# Helices against IbaG

How does a small protein hold a surface that is part greasy and part polar? On the acid stress protein IbaG from Buchnera aphidicola, a helical patch mixes L43, Y50, M54 and F57 with lysines, while H63 and Q66 offer hydrogen bonds nearby. All structures and binding effects here come from computation and may be mistaken.

The target: MQLDKIQNTIKNQLNLKKVLISNHNNHFLITAIGNSFIGMNSLKRQKSIYKILMPYFLTKEIHAVQIQAYTVSEWDQKKFNEK

Our starting minibinder: SQAEEDRATREFLLTAQRVALQAGGPPEEERARRELLRAIRGAMAALRDPGATPEQKEAHRLEVLRKFQPFLDV

The binder's first and third helices face the target. We compare each design with the template, the best design so far, beginning with this starting sequence.

## The amino terminus and the helical patch

We begin with S to Y at position 1, where serine has no steady target contact. Predicted affinity holds level. Tyrosine finds no partner either; elsewhere, binder A8 gains contact with target H27, and binder D73 loses its salt bridge to target K51.

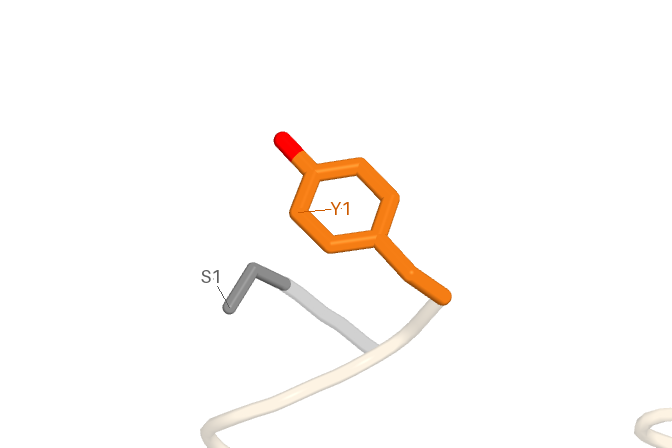
S to Y at position 1, with the old binder overlaid on the new pose and no target residue in range; close-ups show old side chains gray, new ones orange and target residues blue. In every panel, a dashed line is a polar contact in that particular model; a bond that most other predictions lack is treated as absent in the text.

Next come A to P at position 8 and L to M at position 72. The alanine rests on target A64, the leucine on target K47, Y50 and K51. Predicted affinity falls, and no reliable pose emerges. Proline may disrupt the first helix, but methionine could also contribute.

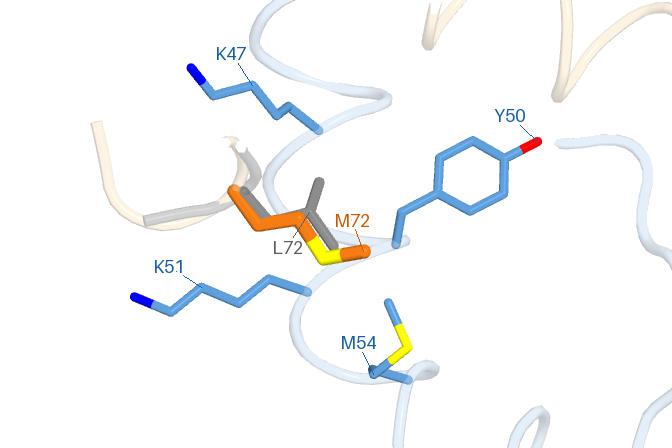
L to M at position 72, beside target K47, Y50, K51 and M54.

Now we pair S to Y at position 1, the unengaged terminus, with L to W at position 62, which grazes target K60. Predicted affinity is about the same. Tyrosine reaches target N25, tryptophan covers target L58 and K60, and binder L72 adds target M54. Extra contact need not bring a benefit.

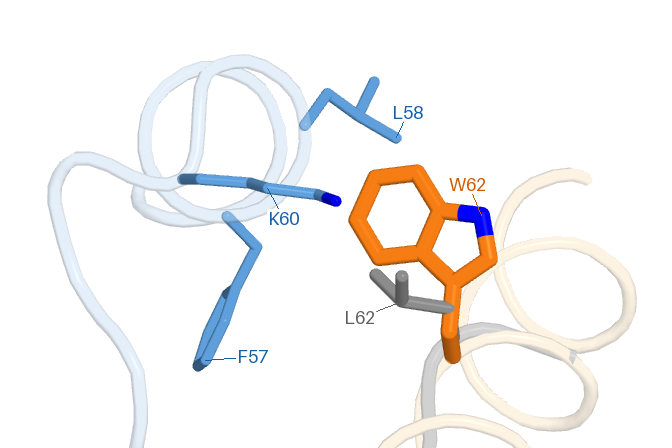
L to W at position 62, near target F57, L58 and K60.

Consider R to Y at position 18, which leans on target L43, with L to Q at position 72, against target Y50 and the lysines. Predicted affinity falls sharply, with no dependable pose. A polar amide may suit leucine's greasy seat poorly, though the two effects are inseparable.

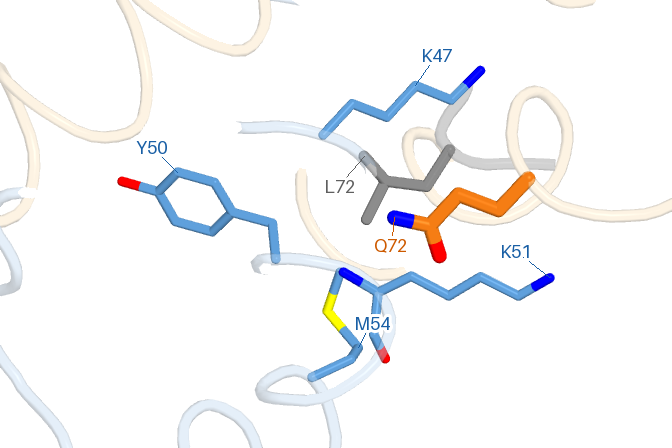
L to Q at position 72, with target K47, Y50, K51 and M54.

The same two leucines, one brushing target K60 and one against target Y50, change together: L to P at position 62 and L to F at position 72. Down goes predicted affinity, and the pose is uncertain. Proline could bend the third helix, or phenylalanine could crowd the interface.

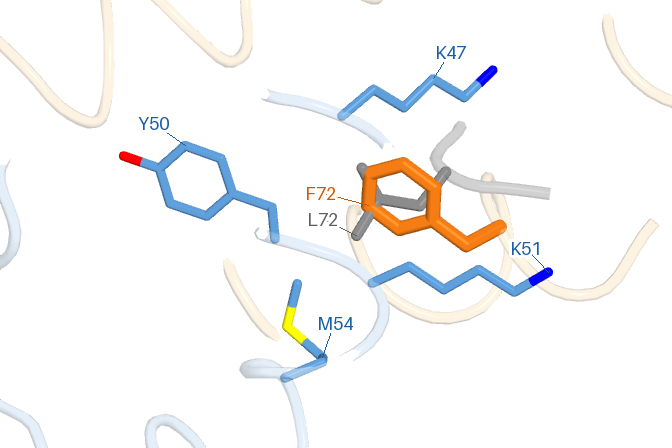
L to F at position 72, facing target K47, Y50, K51 and M54.

Take V to W at position 19 and R to Y at position 61. Valine sits on target L43 and K47; arginine touches target H63 and hydrogen bonds to its backbone. Predicted affinity falls, leaving no trustworthy pose. Tryptophan may be too bulky, and tyrosine may miss that bond.

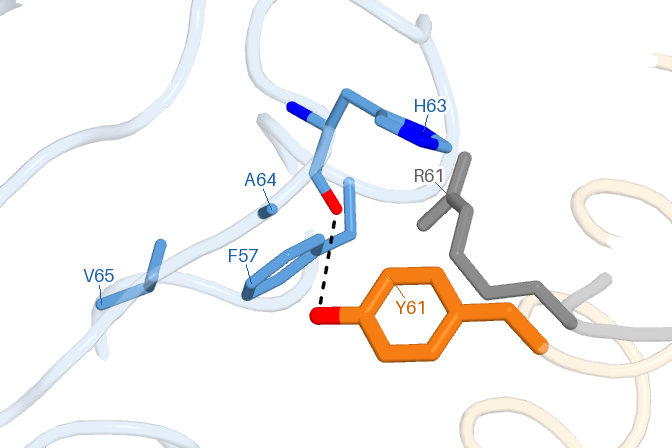
R to Y at position 61, near target F57, H63, A64 and V65.

Then comes R to Q at position 7, which skims target Q66, with F to R at position 68, which lies against target Y50. We see a large fall in predicted affinity and no settled pose. Replacing an aromatic contact with a charge is a plausible cause, though not isolated.

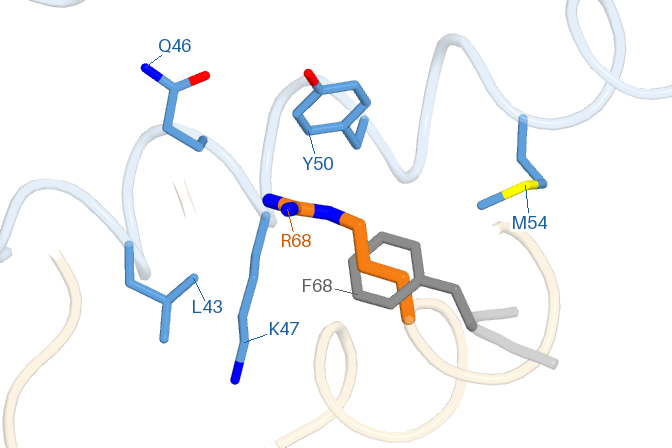
F to R at position 68, among target L43, Q46, K47, Y50 and M54.

Another design combines E to S at position 5, hydrogen bonded to target H63, with F to P at position 68, the neighbor of target Y50. Predicted affinity falls steeply, again without a reliable pose. Losing the ring may matter in both designs that change F68, and proline could also strain the helix.

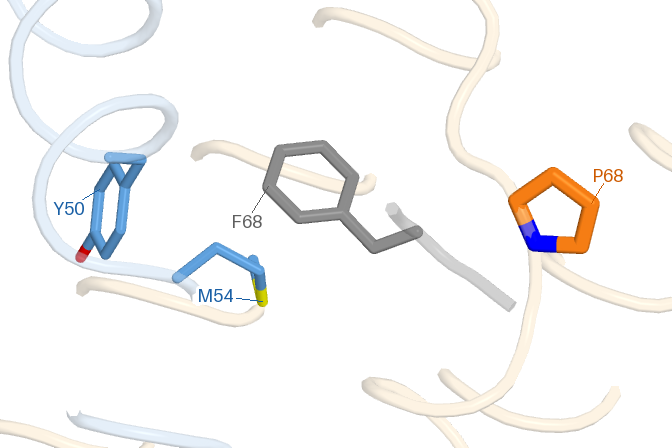
F to P at position 68, overlaid on the earlier design's pose beside target Y50 and M54.

## The strand edge and the binder's outer surface

We try E to V at position 5, the partner of target H63, with E to Y at position 29, which has no steady target contact. Predicted affinity rises, and this becomes the template. Valine lightly touches target H27 and A64, while tyrosine remains unengaged. The original hydrogen bond seems dispensable, but neither substitution can take sole credit.

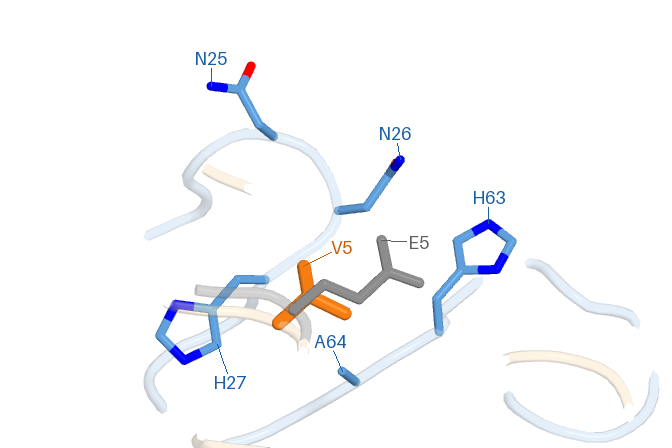
E to V at position 5, near target N25, N26, H27, H63 and A64.

On this template we make R to D at position 10 and G to P at position 24, neither in steady contact with the target. Predicted affinity rises, so both carry forward. The new residues make no lasting contacts either. Proline might stiffen its loop, but the interface offers no explanation.

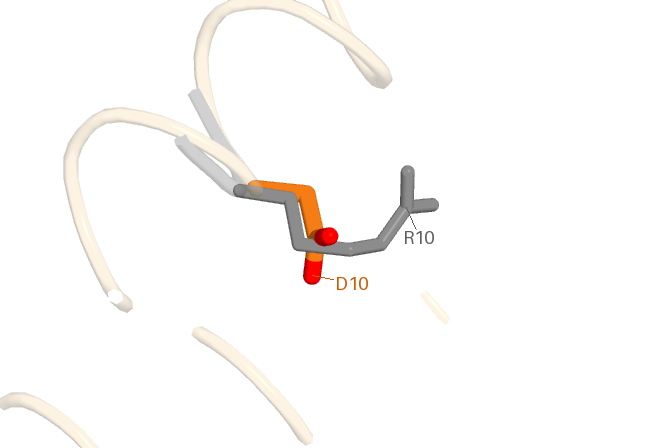
R to D at position 10, with no target residue close enough to draw.

Next are E to S at position 11, which lies along and hydrogen bonds to target Q66, and V to L at position 19, on target L43 and K47. The fall in predicted affinity is large. Leucine keeps both partners, but serine loses Q66. Binder V5, A8 and E58 also lose the template's contacts with target N26, Q66 and H63, respectively. Serine may be too short, or leucine may shift the helix.

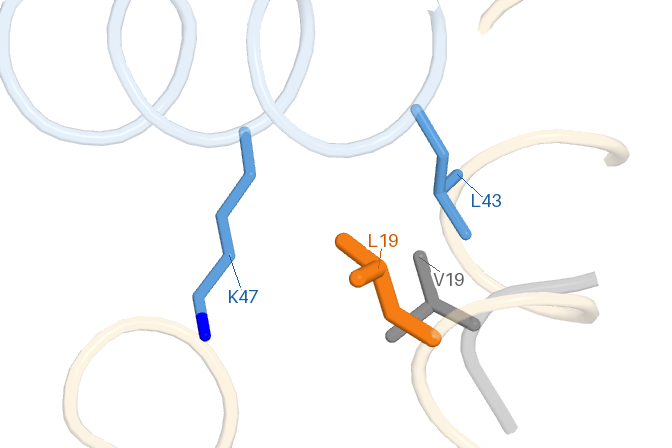
V to L at position 19, against target L43 and K47.

Now take L to D at position 62, grazing target F57 and K60, and D to Y at position 73, salt bridged to target K51. Predicted affinity falls. D62 forms a salt bridge with K60, and Y73 rests against K51. Binder T15 gains target Y50, but binder V5 loses target N26 and the backbone of binder V74 releases target K47. Perhaps the new bridge cannot repay those losses.

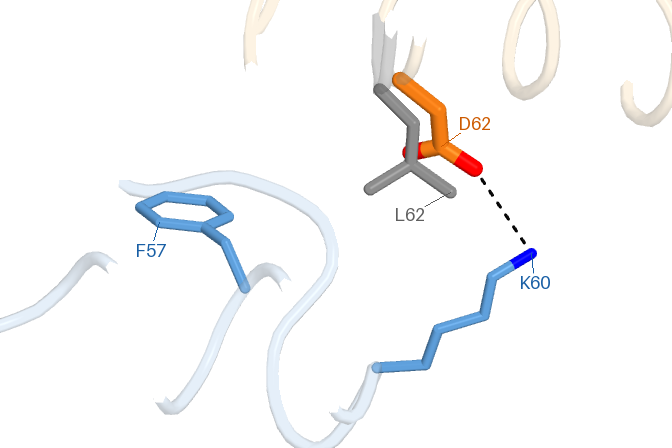
L to D at position 62, beside target F57 and K60.

Here is a single substitution, Q to L at position 17, where glutamine has no steady target contact. Predicted affinity rises, giving us a new template. Leucine makes no such contact either. It might stabilize the binder's helix, though the contacts cannot tell us.

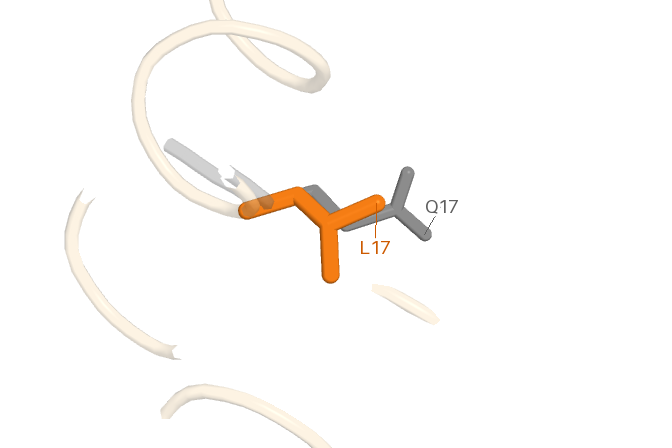
Q to L at position 17, with no target residue in drawing range.

## Around H63, A64 and Q66, and a binder loop

We combine T to D at position 9, just touching target A64, with R to M at position 33, which has no steady target partner. Predicted affinity falls heavily, and the pose becomes uncertain. A charge beside alanine could be costly, but this pair cannot establish that.

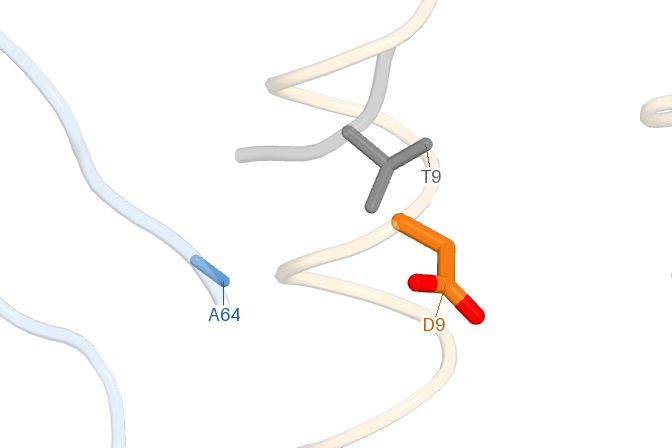
T to D at position 9, next to target A64.

What about E to D at position 11, the partner of target Q66, with R to E at position 41, which lacks one? Predicted affinity falls. D11 keeps the hydrogen bond but loses the packing, and E41 stays unengaged. Shorter reach may matter, as may the charge reversal.

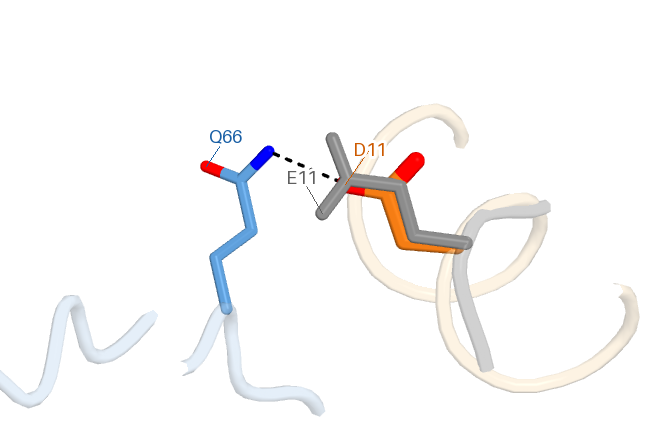
E to D at position 11, facing target Q66.

We then join T to D at position 9, beside target A64, and E to D at position 11, bonded to target Q66. The result is a steep fall in predicted affinity. D9 only brushes target H63, and D11 only brushes Q66. Binder V5 and A8 lose target N26 and Q66, respectively, suggesting that this end of the helix loosens.

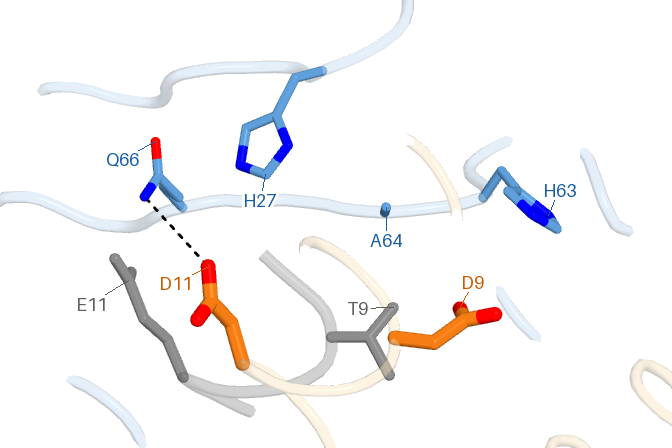
T to D at position 9 and E to D at position 11, near target H27, H63, A64 and Q66.

Now T to D at position 9 stands alone, replacing that light touch on target A64. Predicted affinity falls sharply, so this substitution could account for both earlier pairs containing it. Aspartate still grazes A64; binder E58 gains packing on target H63, while binder V5 loses target N26. The carboxylate probably sheds water without finding a partner, or weakens the helix.

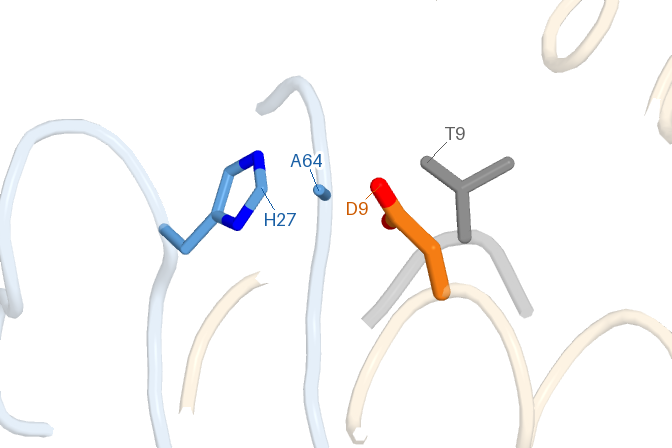
T to D at position 9, beside target H27 and A64.

Consider R to M at position 61, where arginine hydrogen bonds to the backbone of target H63. Predicted affinity falls a long way. Methionine makes no steady contact, and binder V5 loses target N26. Methionine's side chain cannot donate that bond, which probably anchors this edge; tyrosine may have lacked the right geometry earlier.

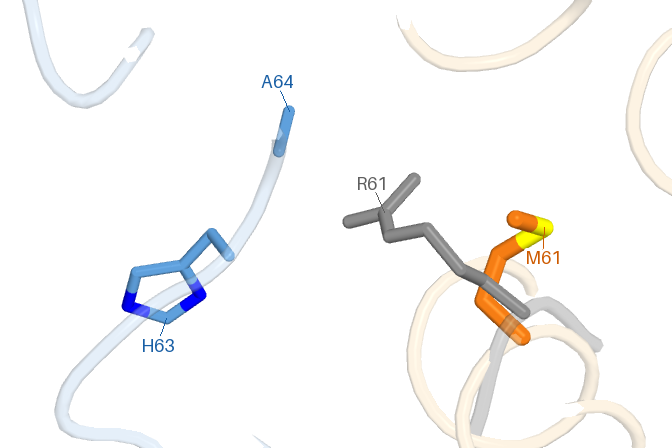
R to M at position 61, near target H63 and A64.

We turn to P to I at position 26, a loop residue with no steady target contact. Predicted affinity barely moves, and the template stays. Isoleucine is equally unengaged, so this spot seems tolerant.

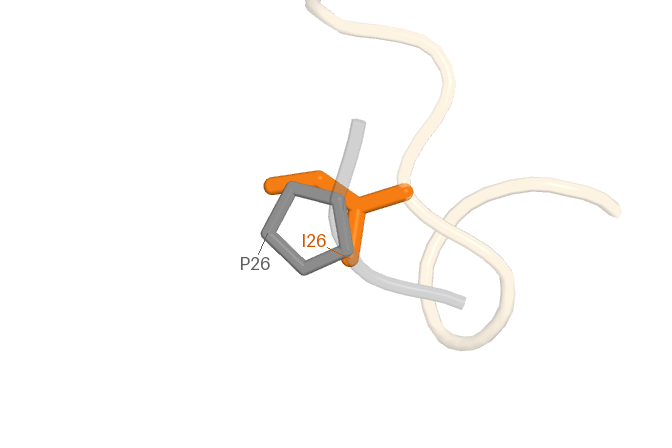
P to I at position 26, with no target residue near enough to show.

## The whole interface

The best design carries V5, D10, L17, P24 and Y29. Its predicted affinity is far above the start's, and its modelled interface is confident.

Its sequence: SQAEVDRATDEFLLTALRVALQAPGPPEYERARRELLRAIRGAMAALRDPGATPEQKEAHRLEVLRKFQPFLDV

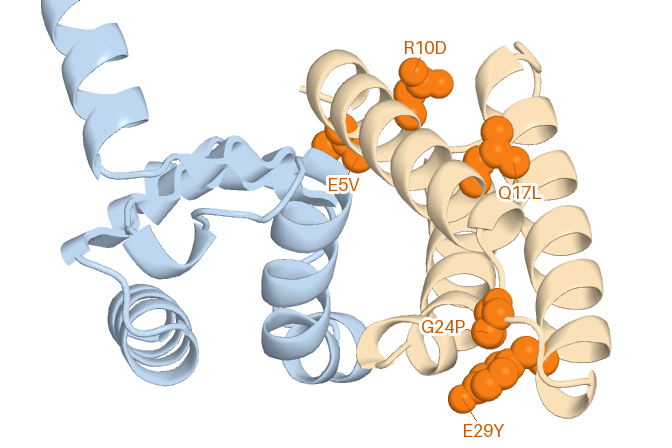
The final complex, with the target pale blue, the binder pale orange and the substituted side chains as orange spheres.

What does this target want? The predictions favor a nonpolar face: binder F12, F68 and L72 on target Y50, binder L65 on target M54 and F57, and a compact V19 on target L43 and K47. These rest on modelled contacts and paired substitutions, not isolated tests. At the edges, they favor arginine at position 61 for the target's H63 backbone and, less certainly, glutamate at 11 for target Q66 and aspartate at 73 for target K51. Leucine at 17 helps without a steady target contact, and V5, on target N26, is the only retained substitution in the interface.

The predictions argue most clearly against aspartate at position 9 and methionine at 61. They also suggest avoiding proline within the binding helices, and charged or polar replacements for binder F68 and L72.